Interviewer: The target is a thioredoxin-like fold domain-containing protein from a hydrothermal vent metagenome: MRVNIQLILGKQTTQSQATQNIWQSTCDDMALSLQVASTENEDGQLLVETLALRTLPALVVDSRVIAVGHPDKISATKILQSLKEKN

The starting nanobody, numbered sequentially along its chain, is: QVQLVETGGGLVQAGGSLRLSCAASGRTDGIAVMAWFRQAPGTEREFVALIRRGGDTKYADSVKGRFVISRDNDKNMAYLQMNSLKSEDTAIYYCGALQMLRDPRTGELNTTIYWGQGTQVTVSS

Backbone model:
Amino acid sequence: MRVNIQLILGKQTTQSQATQNIWQSTCDDMALSLQVASTENEDGQLLVETLALRTLPALVVDSRVIAVGHPDKISATKILQSLKEKN
Amino acid sequence: QVQLVETGGGLVQAGGSLRLSCAASGRTDGIAVMAWFRQAPGTEREFVALIRRGGDTKYADSVKGRFVISRDNDKNMAYLQMNSLKSEDTAIYYCGALQMLRDPRTGELNTTIYWGQGTQVTVSS
Repeated sequence: MRVNIQLILGKQTTQSQATQNIWQSTCDDMALSLQVASTENEDGQLLVETLALRTLPALVVDSRVIAVGHPDKISATKILQSLKEKN
Repeated sequence: QVQLVETGGGLVQAGGSLRLSCAASGRTDGIAVMAWFRQAPGTEREFVALIRRGGDTKYADSVKGRFVISRDNDKNMAYLQMNSLKSEDTAIYYCGALQMLRDPRTGELNTTIYWGQGTQVTVSS
């Protein structure tokens, strides 16, 4: 699977770090690269405005929002497996 | 690989107008979005406007109706026409560009963001 996966975070919190860890771990398990941005800097702010993101954190693949919020590891795995099967 | 240079900043009286320009140079293919952000002293930077390659625009509520963003895709330029300026518009204005390039070998869409160094706009009463 050859996709660019981006996680856009809001303000840095313990919960947002836990969510990042879950997505990073899930990507690692599946040999996928993850790019991370945060609205704490202008890069994340531009992505939020460009993609019209309404809920953060958001997982974005090829400019499409695939998931929002704070999934557990099982949910994150199912989401990425579903994406991989369609490609 | 993309450099952005802003011009057109300066001192202007309230009610006046300024036009900012942003020139992109270097490897400029795939610039999907050009944008303006601003930052006043003691505040967080904030979104002002963006324009997509196809001409679609978005504005912050605080500037809607007063500012107009445009772009020239052939010259890789973006412009911000600022009318009816207020003292609260005083800030450093930063140009941003979002480049999306699809790797033709792998199909992977790579997103890279570039920022200029900013230009000062000062609105006096």

Designer: All structures and binding effects here are computed predictions, not measurements.

Interviewer: What does Ile113Glu do in the nanobody's CDR3?

Designer: It is predicted to diminish binding sharply. Ile113 rests against the target's Asp43, Leu46 and Leu47, whereas the mutant cannot be placed on the target with confidence. A negative charge is probably unwelcome beside two leucines and an aspartate.

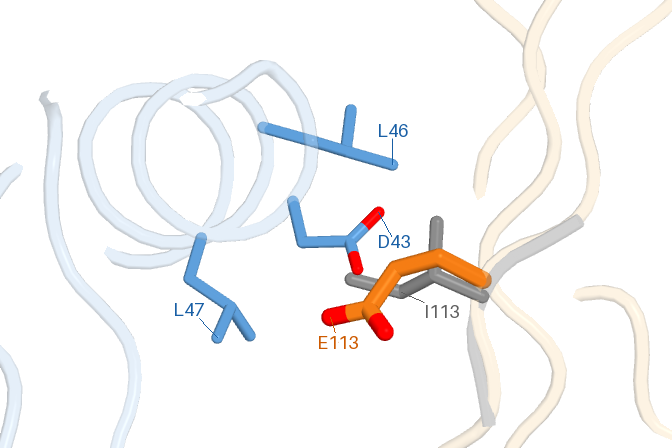
Ile113Glu near target Asp43, Leu46 and Leu47, with the old side chain gray, the new one orange and target residues blue. Here and below, any dashes link polar atoms that lie close in one sampled model; only those that persist from model to model count as bonds in the text.

Interviewer: And Leu109Val, in the same loop?

Designer: It ranks level with the running best, still the starting design. Both residues hydrogen-bond to target Asn4 through their backbone, which may explain why a shorter side chain is tolerated.

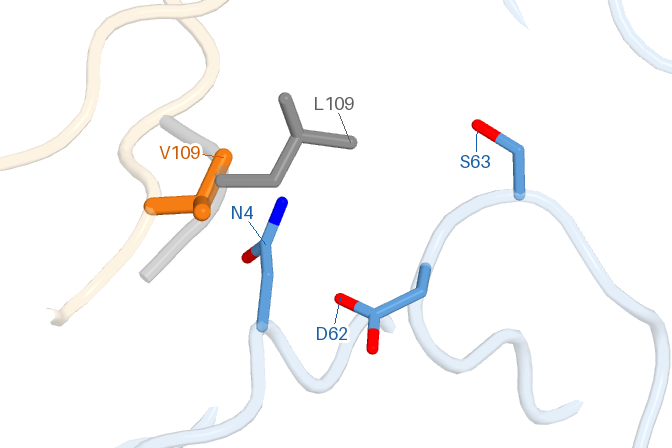
Leu109Val with target Asn4, Asp62 and Ser63.

Interviewer: What about its neighbour, with Glu108Gln?

Designer: Predicted binding is essentially unchanged. The glutamate only grazes target Arg2 and Asn4, and the glutamine is similarly loose, though it also brushes Val3 and Ser33.

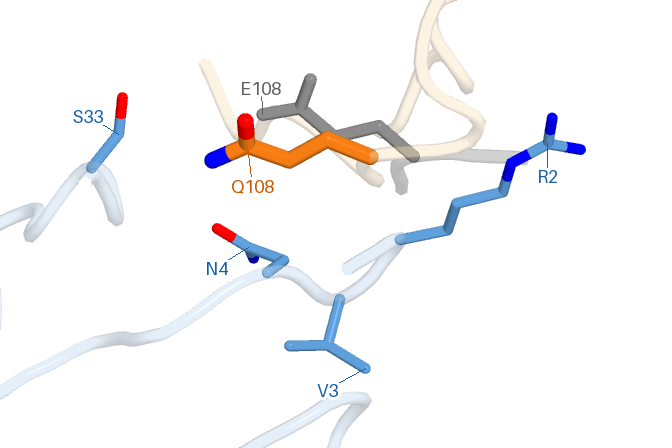
Glu108Gln with target Arg2, Val3, Asn4 and Ser33.

Interviewer: How does Ile113Leu fare?

Designer: It ranks lower. Leucine keeps contact with target Asp43 and Leu46 but loses Leu47, and a new contact between binder Glu108 and target Val3 does not compensate. Leucine branches farther from the backbone than isoleucine, so shape seems to matter alongside hydrophobicity.

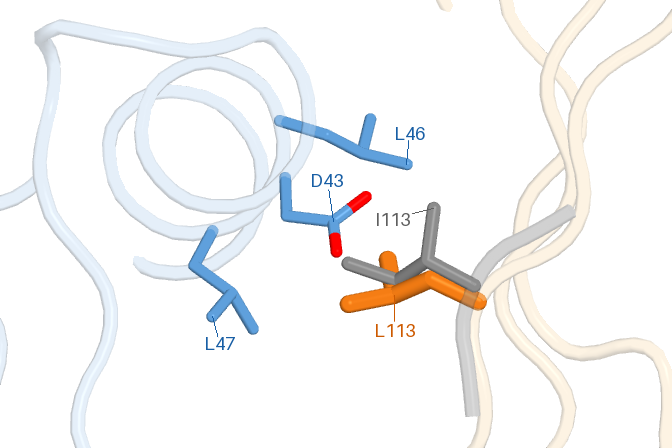
Ile113Leu with target Asp43, Leu46 and Leu47.

Interviewer: And Thr112Asn, next door?

Designer: The mutant is equivalent by the score. Neither side chain makes lasting contact with the target.

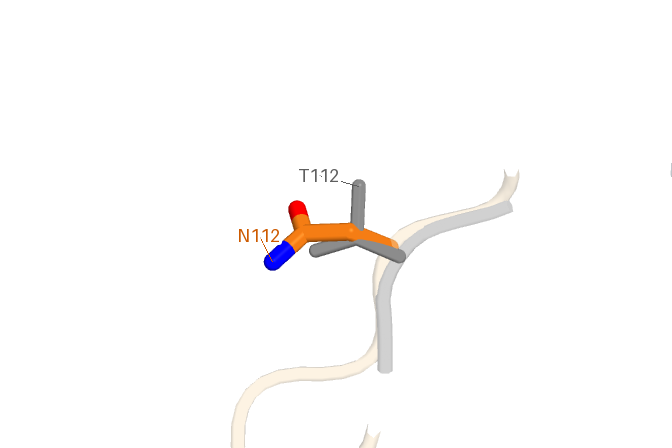
Thr112Asn, with no target residue close enough to draw.

Interviewer: What happens with Thr106Asn, earlier in CDR3?

Designer: The ranking hardly moves. Threonine lies against target Arg2 and asparagine gives that up, so the contact apparently contributes little.

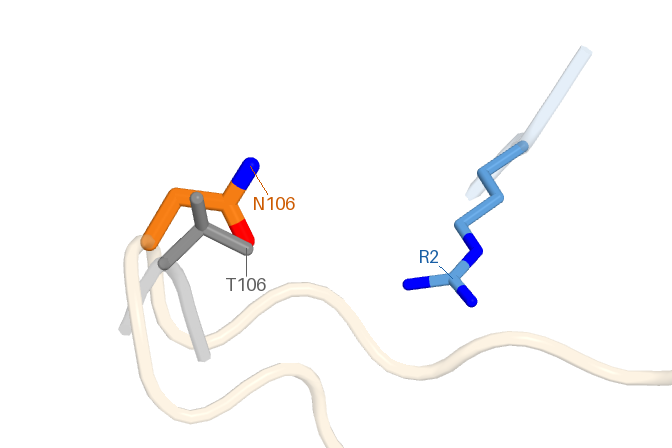
Thr106Asn with target Arg2.

Interviewer: What does Thr111Ser do?

Designer: It leaves predicted binding about the same. Threonine lightly touches target Asn4, Gln6, Gln35 and Leu47. Serine forms a hydrogen bond to Gln6, but with no evident benefit.

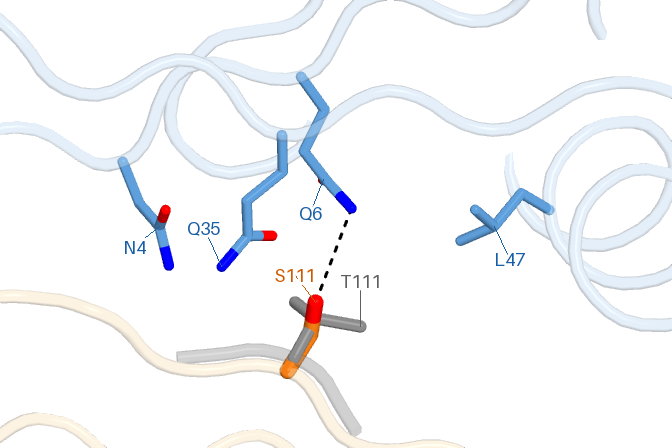
Thr111Ser with target Asn4, Gln6, Gln35 and Leu47.

Interviewer: And adding a side chain with Gly107Asn?

Designer: That ranks about equal. Glycine only skims target Arg2, and asparagine finds no stable partner. The starting design remains the running best.

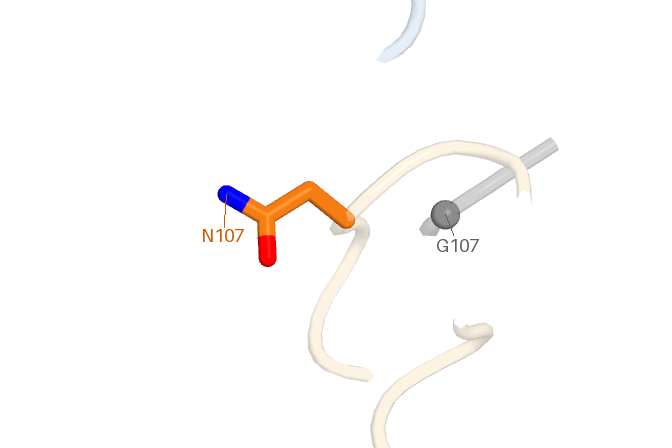
Gly107Asn, with no target residue near enough to show.

Interviewer: How about Leu98Tyr, near the beginning of CDR3?

Designer: It is predicted to boost binding and becomes the running best. Leucine contacts target Leu46 and Thr50, while tyrosine lies against Leu47 and Thr50 and hydrogen-bonds to Ser63. Its ring and hydroxyl plausibly suit a spot where nonpolar surface meets polar groups. Elsewhere, binder Val33 gains contact with target Thr50 and binder Glu108 with target Arg2, although framework Arg45 loses its salt bridge to target Glu42.

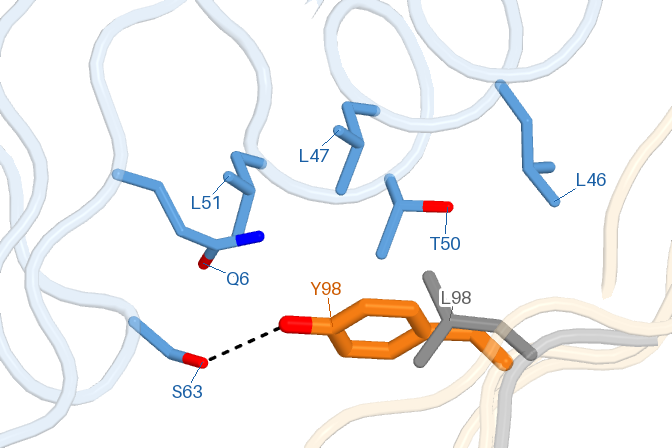
Leu98Tyr with target Gln6, Leu46, Leu47, Thr50, Leu51 and Ser63.

Interviewer: With Tyr98 in place, what does Glu108Gln do?

Designer: This time it is superior by the score, and it is carried forward. In this background, the glutamate has a salt bridge to target Arg2. Glutamine stays against Arg2 but trades the bridge for a hydrogen bond to the backbone of target Val3. Its amide can donate to a backbone carbonyl, which a carboxylate cannot. The same change was neutral earlier, so its value appears to depend on how Tyr98 seats the loop.

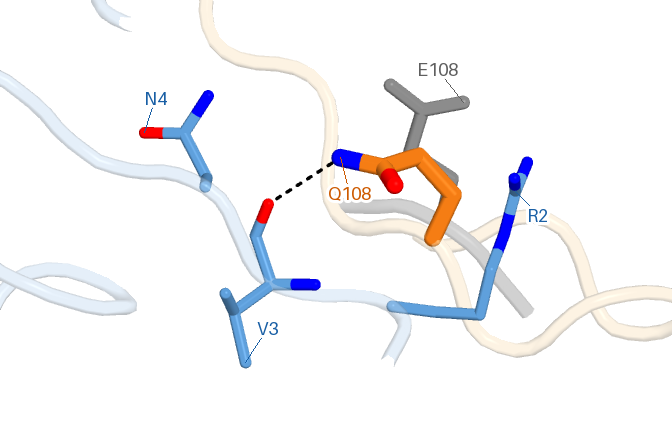
Glu108Gln with target Arg2, Val3 and Asn4.

Interviewer: And Asn110Thr on top of those changes?

Designer: It ties with the running best and is not kept. Asparagine's faint contact with target Asn4 disappears, while binder Thr106 gains a backbone hydrogen bond to target Arg2, with no clear net effect.

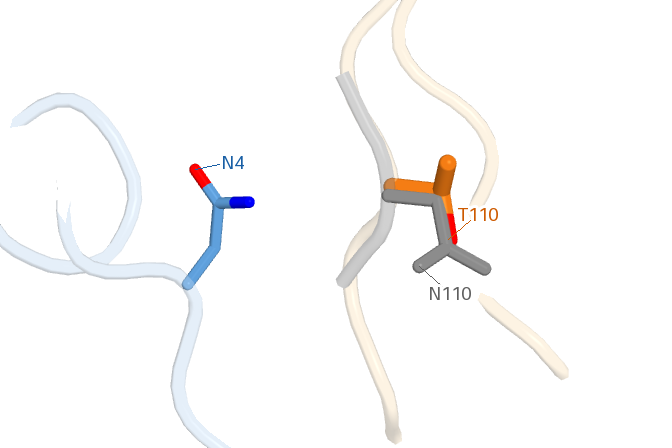
Asn110Thr with target Asn4.

Interviewer: What comes of Thr111Ala?

Designer: It ranks higher and is the new running best. Threonine here hydrogen-bonds to target Gln6, whereas alanine bonds through its backbone to target Gln35. Binder Tyr98 takes over the bond to Gln6, binder Met100 settles against target Asn4, and binder Arg102 bonds to the backbone of target Arg2. Binder Gln108 and Leu109 lose their packing against target Arg2 and Asp62, respectively.

Removing the hydroxyl may free Gln6 for the tyrosine and let the loop resettle. Serine, which keeps a hydroxyl, also bonded to Gln6 and brought no gain, though that was before Tyr98 was present.

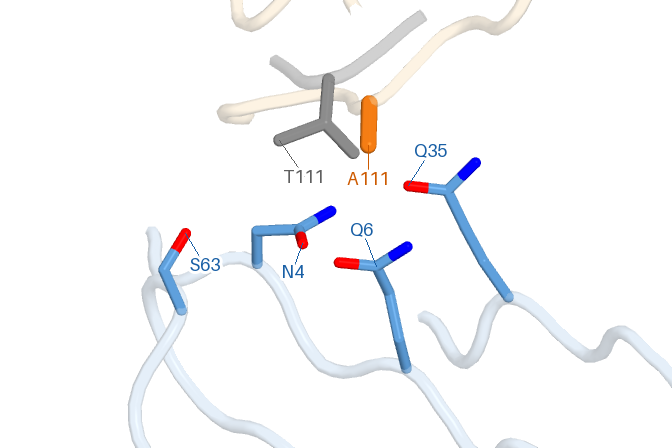
Thr111Ala with target Asn4, Gln6, Gln35 and Ser63.

Interviewer: Moving to CDR2, how does Arg52Phe compare?

Designer: The mutant is comparable by the score, so arginine stays. Arg52 hydrogen-bonds to the backbone of target Thr50. Phenylalanine only brushes that residue, and binder Val33 loses its contact there too. The contacts do not explain why these losses cost so little.

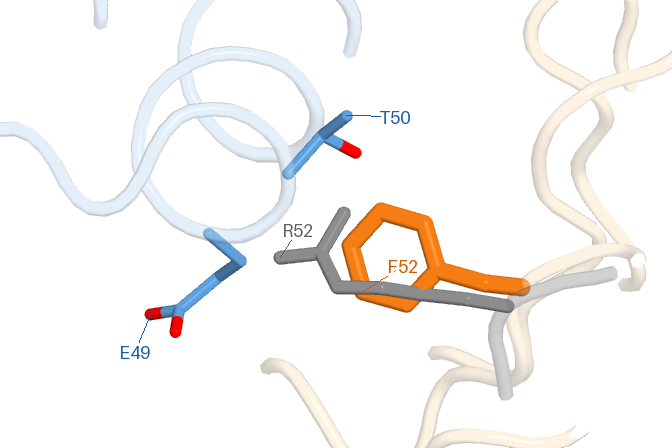
Arg52Phe with target Glu49 and Thr50.

Interviewer: What about the reversion Tyr98Leu?

Designer: It is predicted to diminish binding greatly. Leucine retains target Leu47 but loses Thr50 and the hydrogen bond to Gln6. Binder Met100 also leaves target Asn4, and binder Gln108 loses its bond to target Val3. The salt bridge from binder Arg45 to target Glu42 returns without rescuing the mutant. Tyrosine seems to support the contacts of the wider loop as well as its own.

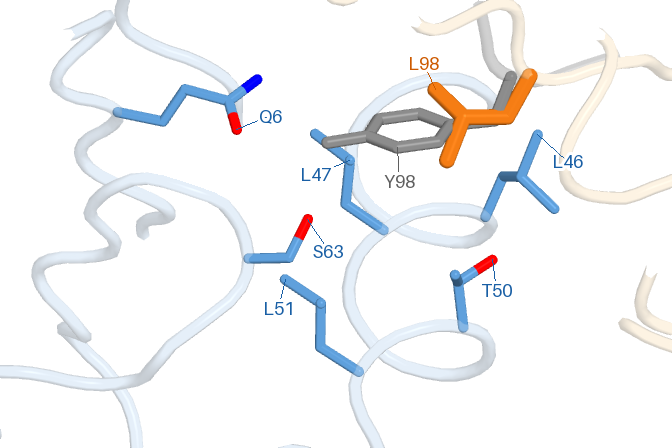
Tyr98Leu with target Gln6, Leu46, Leu47, Thr50, Leu51 and Ser63.

Interviewer: And Arg52Leu?

Designer: It is inferior by the score. Leucine loses the bond to the backbone of target Thr50 and makes no lasting contact, although binder Arg45 again pairs with target Glu42. Phenylalanine lost the same bond without penalty, so that cannot be the whole explanation. Perhaps this position needs a side chain large enough to reach the target.

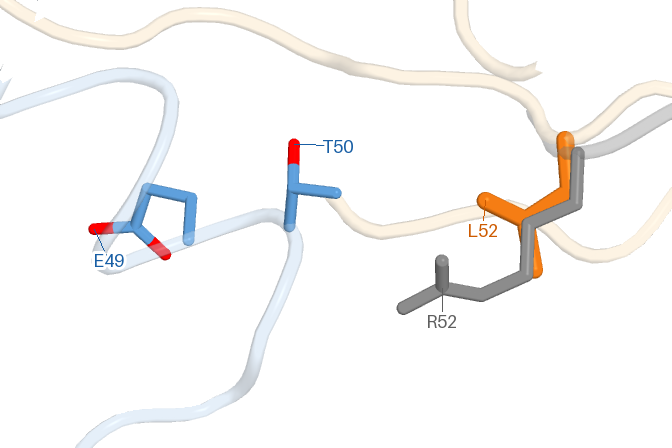
Arg52Leu with target Glu49 and Thr50.

Interviewer: How does Ile113Val do?

Designer: Predicted binding holds steady, and isoleucine stays. Valine preserves the contacts with target Asp43, Leu46 and Leu47. Like isoleucine, and unlike leucine, it branches at the beta carbon, which may be the shape this patch prefers.

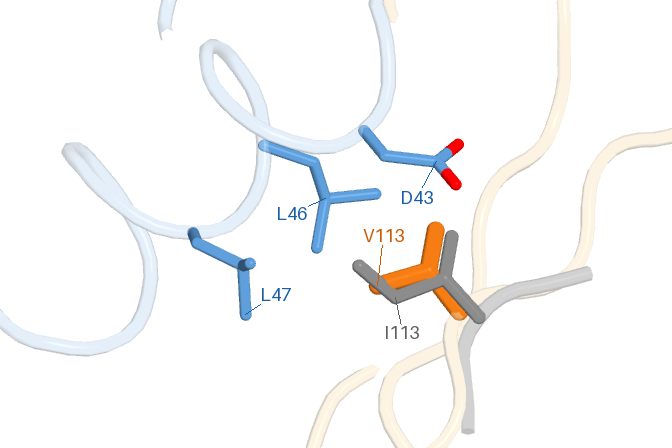
Ile113Val with target Asp43, Leu46 and Leu47.

Interviewer: Which design is best overall?

Designer: The one carrying Leu98Tyr, Glu108Gln and Thr111Ala. It ranks far higher than the start, and its interface is predicted with confidence. Its sequence is: QVQLVETGGGLVQAGGSLRLSCAASGRTDGIAVMAWFRQAPGTEREFVALIRRGGDTKYADSVKGRFVISRDNDKNMAYLQMNSLKSEDTAIYYCGAYQMLRDPRTGQLNATIYWGQGTQVTVSS

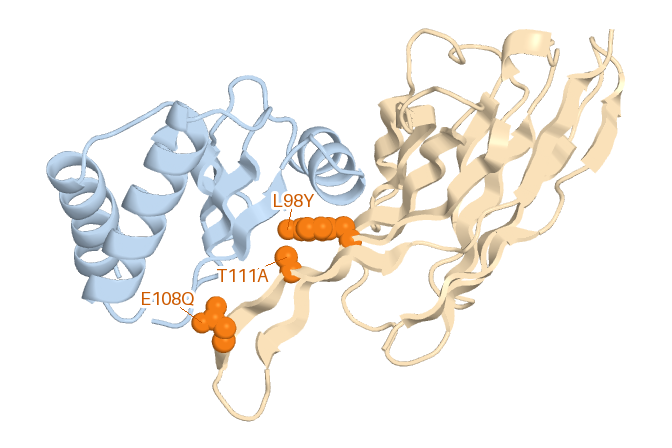
The final complex, with the target pale blue, the binder pale orange and the changed side chains as orange spheres.

Interviewer: What does this target want from a binder?

Designer: The predictions favor covering its helical surface from Glu42 to Thr50 while hydrogen-bonding along the neighbouring Arg2 to Gln6 stretch. On the binder, they favor tyrosine at 98, spanning target Leu47, Thr50 and Gln6, and a beta-branched hydrophobic residue at 113, against target Leu46 and Leu47. With that tyrosine present, they prefer glutamine at 108 and alanine at 111. Position 52 accepts arginine or phenylalanine, while 106, 107, 109, 110 and 112 each tolerate the change tried.

The model also places binder Phe37 and Trp115 against target Leu46, and binder Phe47, Leu50 and Lys58 around target Glu49, the lysine forming a salt bridge, though none of these is varied here.

The predictions argue against glutamate at 113 and leucine at 52, 98 or 113. They also caution against preserving salt bridges for their own sake, since those to target Arg2 and Glu42 are both lost in mutants that rank higher.